The target was the YfcL protein from Agaribacter.

Target sequence: MILKPPFEQYLQDKEAFLDGFIDAGSEQELFAASYIHGHLSLVAANVFGLAETDTNGDVNAKYIERFTAELTTSIDDAINDKELLGDDINDVKDMLKRMFLK

Starting nanobody, numbered sequentially along the chain: EVQLQASGGGLVQAGGSLRLSCAASGRTSSIILWAWFRQAPGKEREFVTAILLPLDLTSYTDSVKGRFTISRDNAKNTVYLEMNSLKPEDTAVYYCATASSLSGDGVTDESLYDYWGQGTQVTVSS

Folding the sequences together gives this model.
Amino acid sequence: MILKPPFEQYLQDKEAFLDGFIDAGSEQELFAASYIHGHLSLVAANVFGLAETDTNGDVNAKYIERFTAELTTSIDDAINDKELLGDDINDVKDMLKRMFLK
Amino acid sequence: EVQLQASGGGLVQAGGSLRLSCAASGRTSSIILWAWFRQAPGKEREFVTAILLPLDLTSYTDSVKGRFTISRDNAKNTVYLEMNSLKPEDTAVYYCATASSLSGDGVTDESLYDYWGQGTQVTVSS
Repeated sequence: MILKPPFEQYLQDKEAFLDGFIDAGSEQELFAASYIHGHLSLVAANVFGLAETDTNGDVNAKYIERFTAELTTSIDDAINDKELLGDDINDVKDMLKRMFLK
Repeated sequence: EVQLQASGGGLVQAGGSLRLSCAASGRTSSIILWAWFRQAPGKEREFVTAILLPLDLTSYTDSVKGRFTISRDNAKNTVYLEMNSLKPEDTAVYYCATASSLSGDGVTDESLYDYWGQGTQVTVSS
């Protein structure tokens, strides 16, 4: 049995949640999940880079904190920069609520 | 350290409205989640609502949906709870709380929250 570090498991759980909409989602859900997945992949790569250079033993809570702050900020920045508009904003926000607030 | 000050409680008749405020001071830049909890006499403290920054994503316990609204000032150090259509079962001490992480068992879990205010009493008479 291989135990995954809590941060890696946290990310895998969030990715699995989003991936579930590939086969079973509405058009709006698929768009929102795919949009969030794009931001997640970039944020996760940055946070993993920092985790790999950190020799401190307790990396998990601080990297989960950093990941969630960076993900939500990345999407907020995209909205403020008008990359995401109209009903697409609402669809993405609804998906984020399902991801983090349920 | 973050210090939270809840205010705005009072006595109101059923069907009435109140607005609670929670102001934060100190090292507030790490706050990503604000919540309101409440504790009725003789009961365990329970989750009421939360707001996740910066997108202002909200969650509500079922018993207050459609009646209560959480919001924040764009100045970023104060949240509000607008309470409408108040019922006697809403009588409780209302506590605000903040967190810097979503790594716990979810937003209803008290252990997620790093800092707590002193509470403000809301009393709804029939």

All structures and outcomes here came from computer prediction, and none was confirmed by experiment.

## Mutant 1

The binder's edits were I to P at position 32 in CDR1 and L to G at position 53 in CDR2. I32 had rested against target A69, while L53 only grazed target T72. The pair was predicted to be tolerated, ranking level with the starting design, and was not kept. P32 lost its contact and G53 still grazed T72, suggesting that neither original side chain was essential.

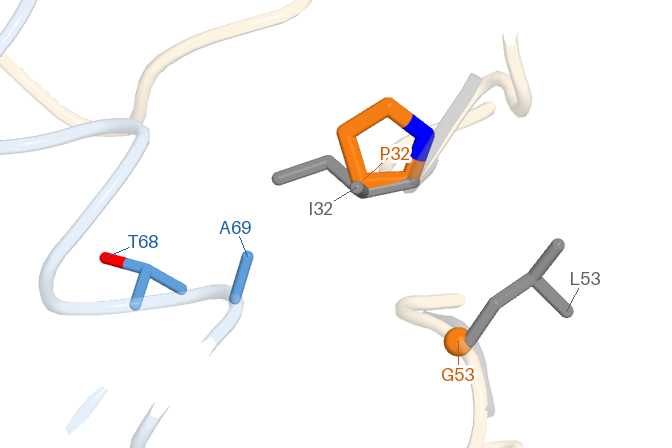
I to P at 32 and L to G at 53 beside target T68 and A69, with old side chains gray, new ones orange and target residues blue. Dashes in these pictures mark polar contacts in a single prediction; the description keeps to bonds found in a majority of the models.

## Mutant 2

This mutant changed P to Y at position 54 in CDR2 and, in CDR3, L to F at 102 and V to I at 107. P54 had touched target T72 and D76, L102 target T68 and F100, and V107 target L101. It ranked worse than the start. The pose shifted, Y54 left D76 for target T68, A69 and T72, and binder S100 lost its hydrogen bond to target E65. The added bulk may have displaced the loops.

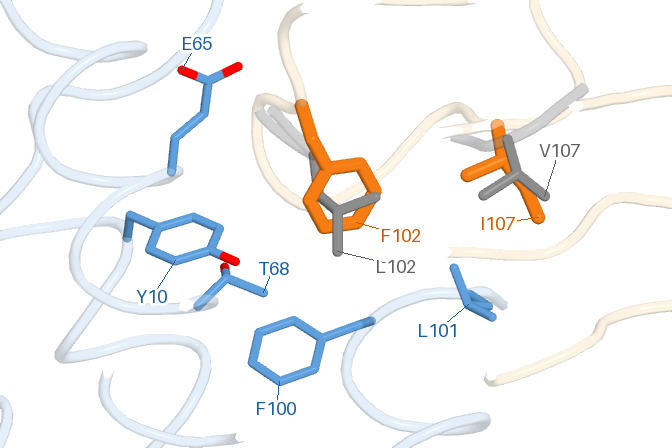
L to F at 102 and V to I at 107, with target Y10, E65, T68, F100 and L101.

## Mutant 3

The CDR1 edits were S to F at position 29 and I to A at position 31, where neither residue had touched the target steadily. They were computed to be favorable, and this became the best design so far. The new residues also stayed clear of the target, but binder L55 gained side-chain contact and a backbone hydrogen bond with target K93. Any benefit was probably indirect, perhaps through loop shape.

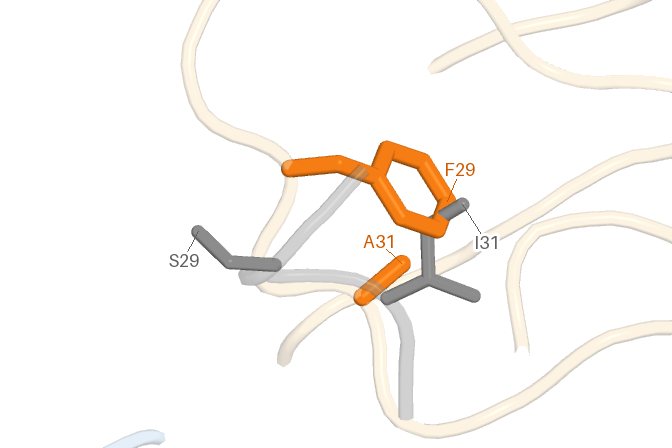
S to F at 29 and I to A at 31, with no target residue near enough to draw.

## Mutant 4

Three leucines changed: L to Q at position 55, L to I at 57 and L to N at 102. L55 had lain against target T72, I75, D76 and K93, and L57 against target K93, L96 and K97. L102 had touched target T68 and F100, its backbone hydrogen-bonded to target Y10. The set was predicted to be severely damaging. No reliable binding arrangement emerged, plausibly because polar amides replaced leucines on partly hydrophobic surfaces.

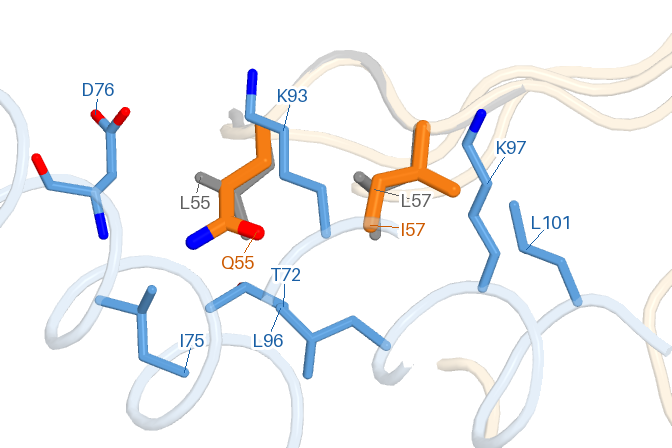
L to Q at 55 and L to I at 57, laid onto the earlier pose, with target T72, I75, D76, K93, L96, K97 and L101.

## Mutant 5

Here the edits were L to I at position 57, S to F at 101 and L to F at 102. L57 had met target K93, L96 and K97, S101 had brushed target A61, I64 and E65, and L102 had met target T68 and F100. The result was computed to be unfavorable. F101 engaged its neighbors more fully, and I57 and F102 reached target L101. However, the backbone bond to target Y10 went, as did binder S103's contact with target I64, so the rings may have unsettled CDR3.

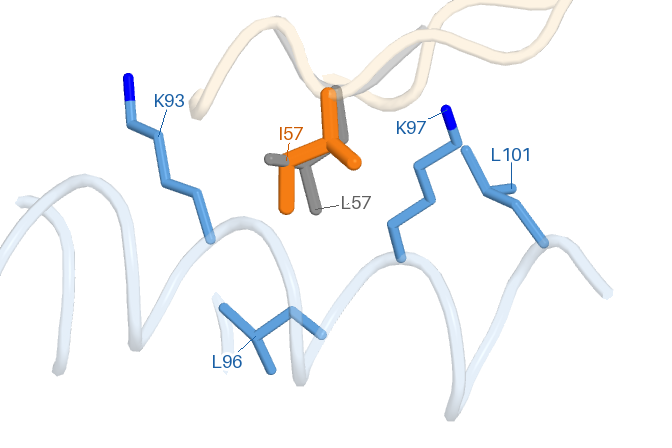
L to I at 57, with target K93, L96, K97 and L101.

## Mutant 6

The edits were L to F at position 55, S to Y at 101 and S to T at 103. L55 had bridged target T72, I75 and D76 to K93, S101 had skimmed target A61, I64 and E65, and S103 had touched I64. The mutant ranked worse than the best design so far. F55 reached target L96 but lost K93, Y101 met target K4, A61 and I64, and T103 left I64. The aromatics perhaps fitted less well than the smaller originals.

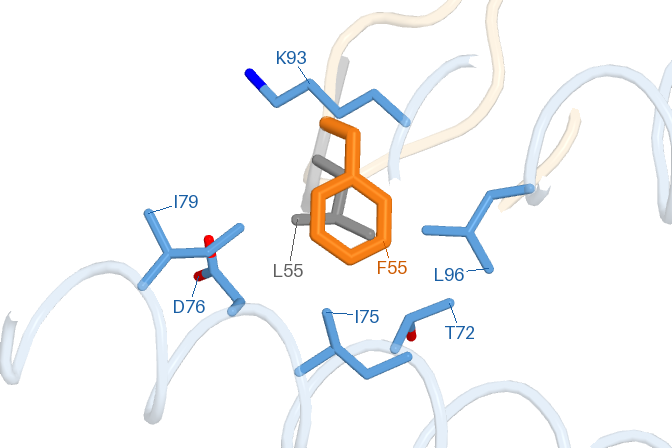
L to F at 55, with target T72, I75, D76, I79, K93 and L96.

## Mutant 7

Neighbors in CDR2 changed together, P to F at position 54 and L to H at position 55. Both had sat on target T72 and D76, with L55 also reaching I75 and K93. This mutant ranked far worse, and its placement on the target was uncertain. Losing proline's rigidity and leucine's hydrophobic fit at once may have disrupted the turn.

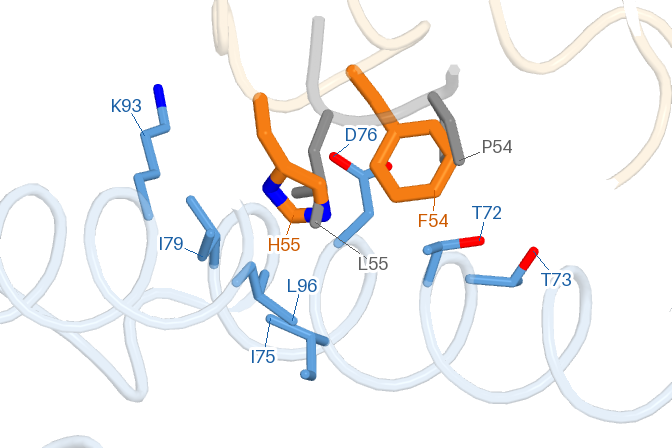
P to F at 54 and L to H at 55, with target T72, T73, I75, D76, I79, K93 and L96.

## Mutant 8

The edits were L to R at position 33 in CDR1 and S to R at position 100 in CDR3. L33 had brushed target L101, and S100 had hydrogen-bonded to target E65. Together they were predicted to be damaging. R33 had no lasting contact and R100 only skimmed E65, while binder L102 lost target F100. Binder D105 gained a salt bridge to target K14, but apparently that did not offset the lost packing.

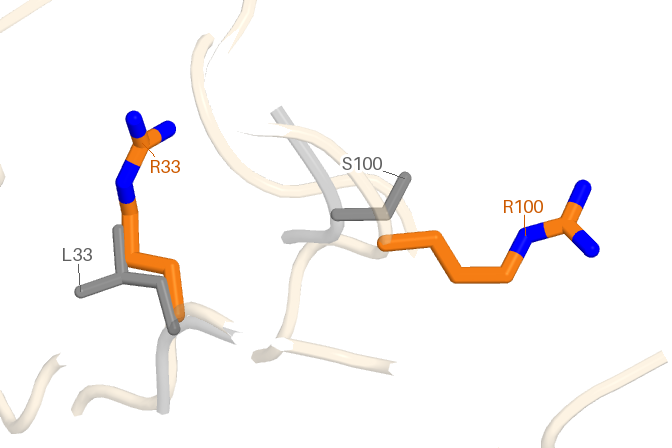
L to R at 33 and S to R at 100, with the old binder laid onto the new pose and no target residue near enough to draw.

## Mutant 9

CDR2 received L to I at position 52, L to W at 53 and P to Y at 54. L52 had touched target L101, L53 had grazed target T72, and P54 had covered T72 and D76. The combination was computed to be strongly unfavorable. I52 kept its partner, but W53 found none, Y54 traded D76 for target T73, and binder L55 lost its packing against target K93. The turn probably accommodated the large rings poorly.

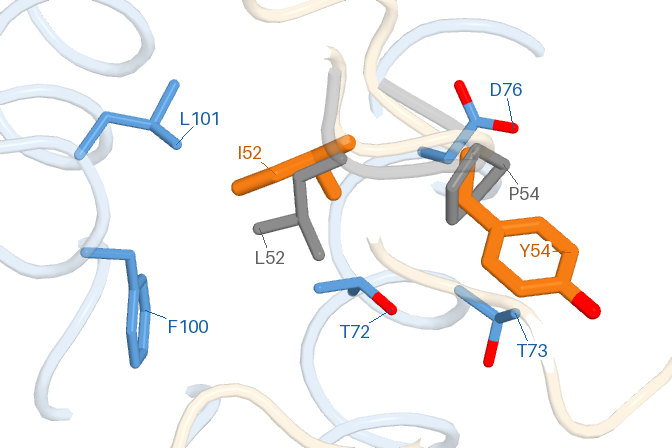
P to Y at 54 and L to I at 52, with target T72, T73, D76, F100 and L101.

## Mutant 10

This mutant carried L to Y at position 52, L to I at 55 and S to R at 103. L52 had contacted target L101, L55 target T72, I75, D76 and K93, and S103 target I64. It was predicted to be highly damaging. With no dependable pose, the cause stayed unclear, although isoleucine branches nearer the backbone than leucine and may have fitted poorly at 55.

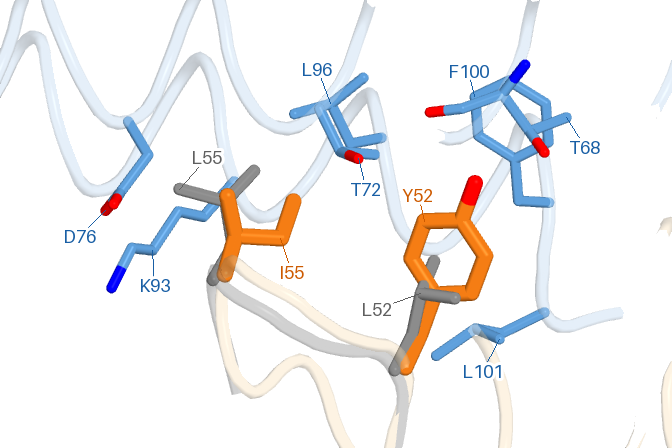
L to I at 55 and L to Y at 52, laid onto the earlier pose, with target T68, T72, D76, K93, L96, F100 and L101.

## Mutant 11

The edits were L to Q at position 52, which had touched target L101, and L to F at position 102, which had touched target T68 and F100. They ranked worse than the best design so far. Q52 only brushed target T72 and L101. F102 met target F100 and L101 and formed a backbone bond to T68, but binder V107 lost L101. Hydrophobic cover of that target leucine seemed to have suffered.

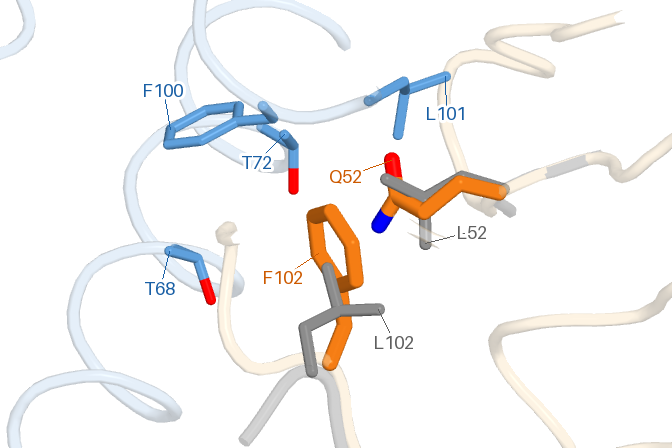
L to F at 102 and L to Q at 52, with the old binder laid onto the new pose, beside target T68, T72, F100 and L101.

## Mutant 12

The edits were A back to I at position 31, I to V at 32 and T to E at 108 in CDR3. Of the old residues, only I32 had a steady partner, target T68. The mutant ranked far worse. None of the new residues held a target contact, and losing T68 alone hardly explained so large a drop.

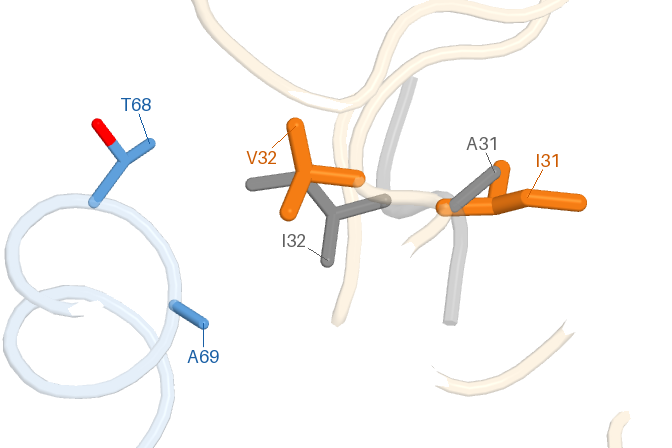
I to V at 32 and A to I at 31, with target T68 and A69.

## Mutant 13

CDR3 received S to R at position 100, S to G at 101 and L to D at 112. S100 had hydrogen-bonded to target E65, S101 had grazed target A61, I64 and E65, and L112 had no steady partner. The edits were predicted to be advantageous and were carried forward in a new best design so far.

R100 and G101 only skimmed E65, and D112 made no lasting contact. Instead, binder L102 and V107 formed backbone-to-backbone hydrogen bonds with target E65 and K102, respectively, and binder D105 paired with target K14. Glycine's flexibility may have let the loop resettle, though no edit was tested alone.

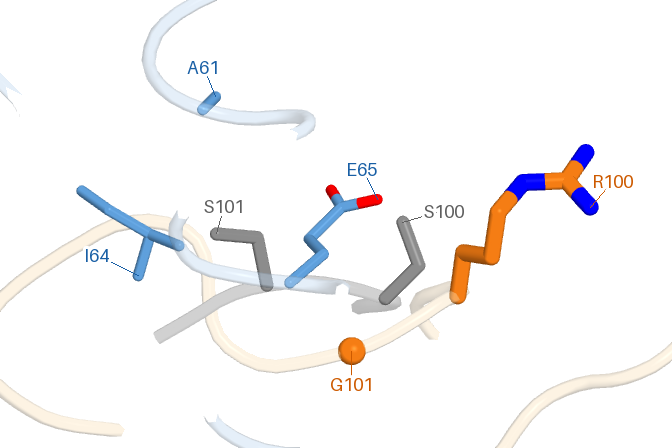
S to G at 101 and S to R at 100, with target A61, I64 and E65.

## Mutant 14

The edits were I to V at position 32, then touching target A69, and T to Y at position 108, then grazing target K102. They were predicted to be tolerated, with no real change in rank, and were not kept. Y108 lay against target L101 and K102 and hydrogen-bonded to the L101 backbone. Meanwhile V32 and binder L52 lost their contacts and binder V107 lost its backbone bond, so gains and losses probably canceled.

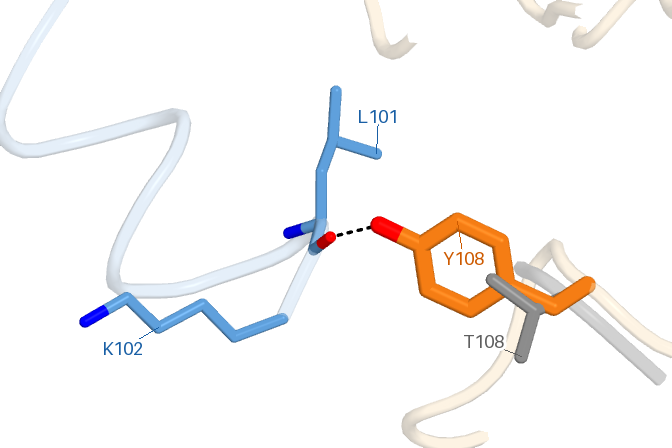
T to Y at 108, with target L101 and K102.

## Mutant 15

CDR3 took R to I at position 100, G to P at 101 and D to P at 105. R100 and G101 had brushed target E65, while D105 had formed a salt bridge with target K14, close to the like-charged target D13. The outcome was computed to be very unfavorable. P101 met target A61 and E65, but the salt bridge vanished, along with the backbone bonds from binder L102 to E65 and binder L55 to target K93. The prolines may have stiffened the loop into an unsuitable shape.

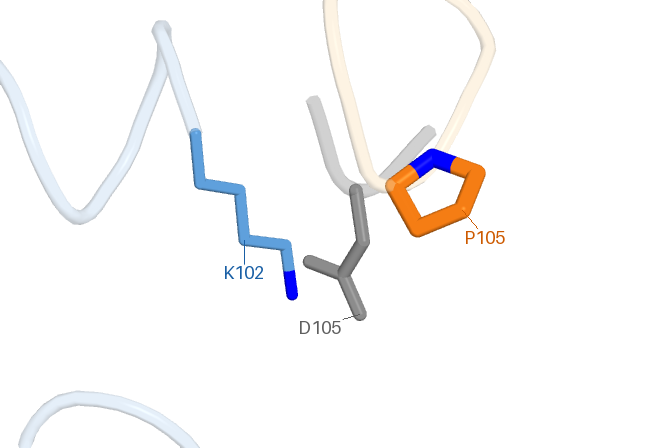
D to P at 105, with the old binder laid onto the new pose, beside target K102.

## Mutant 16

The edits were L to Y at position 52, S to L at 59 and L to F at 102. L52 and S59 had touched target L101, and L102 had touched target T68 and F100 while bonding to the backbone of target E65. The mutant ranked worse. L59 kept L101, but Y52 left it for T72 and a hydrogen bond to T68. F102 lost the backbone bond and binder D105 lost its salt bridge, again suggesting that a ring at 102 disturbed CDR3.

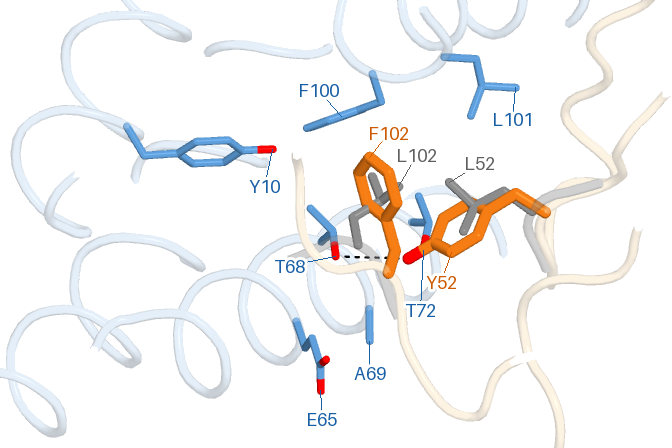
L to F at 102 and L to Y at 52, with target Y10, E65, T68, A69, T72, F100 and L101.

## Mutant 17

The edits were I to V at position 32, S to T at 103 and Y to W at 113 in CDR3. I32 had touched target A69, S103 had met target E65 and hydrogen-bonded to target K4, and Y113 had no steady contact. This set was computed to be favorable and was kept.

V32 retained A69, T103 settled against target P5 and Y10, and W113 stayed off the target. The pose shifted: binder R27 formed a salt bridge with E65 and binder L52 added target T72 and F100, while L55 released target K93. V32 and T103 had each appeared in poorer mutants, so the gain probably depended on their context.

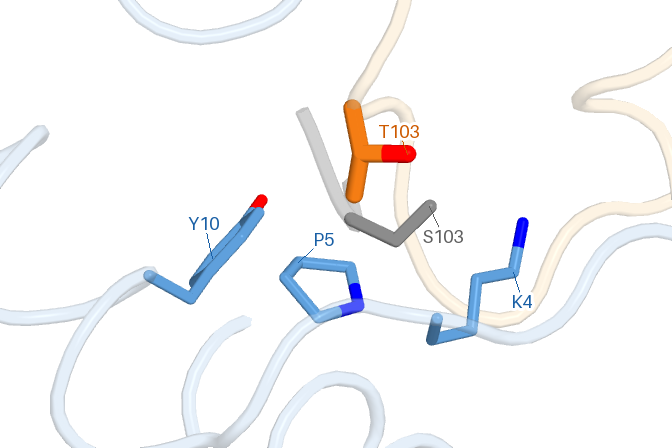
S to T at 103, with the old binder laid onto the new pose, beside target K4, P5 and Y10.

## The best design overall

Mutant 17, which accumulated the edits of mutants 3, 13 and 17, ranked far better than the start and had a confidently predicted interface.

Final sequence: EVQLQASGGGLVQAGGSLRLSCAASGRTFSAVLWAWFRQAPGKEREFVTAILLPLDLTSYTDSVKGRFTISRDNAKNTVYLEMNSLKPEDTAVYYCATARGLTGDGVTDESDWDYWGQGTQVTVSS

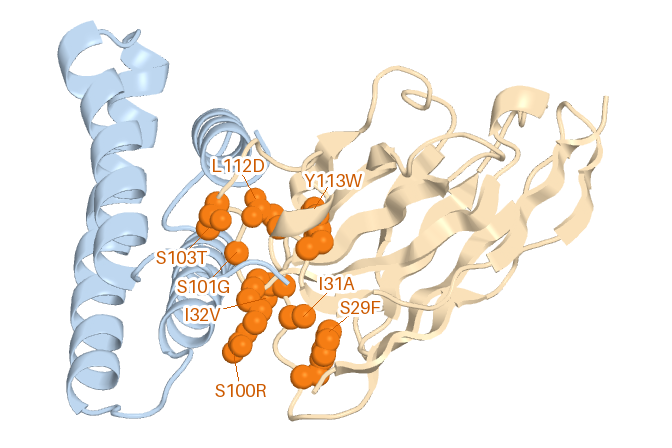
The whole final complex, with the target pale blue, the binder pale orange and side chains that differ from the start as orange spheres.

## What the predictions favored

The predictions favored a compact, hydrophobic CDR2 against the target's helices. Binder L52 covered target T72, F100 and L101; P54 and L55 covered the stretch from T72 to D76; and L57 lay along K93, L96 and K97. Every mutant that altered one of these four ranked worse, even with isoleucine, although other edits always came along.

Around target E65, the predictions favored positive charge, supplied in the final pose by binder R27 and R100, with a small glycine at binder position 101. The target's N-terminal region took acidic and small residues: binder D114 formed a salt bridge with K4, the backbones of G101 and D112 bonded to K4, and T103 rested on P5 and Y10. At the other terminus, binder V107 offered a small hydrophobic side chain to target L101 and a backbone bond to K102.

The changes to avoid, judging from these combined edits, were aromatics at binder positions 52, 54, 55, 101 and 102, polar replacements for the interface leucines, and prolines at 101 and 105. Phenylalanine at 102 appeared only in poorer mutants, even though the leucine there had no steady contact in the final pose. Adding bulk to gain contacts tended to disappoint, whereas every improved mutant included an edit away from the interface and left the CDR2 core intact.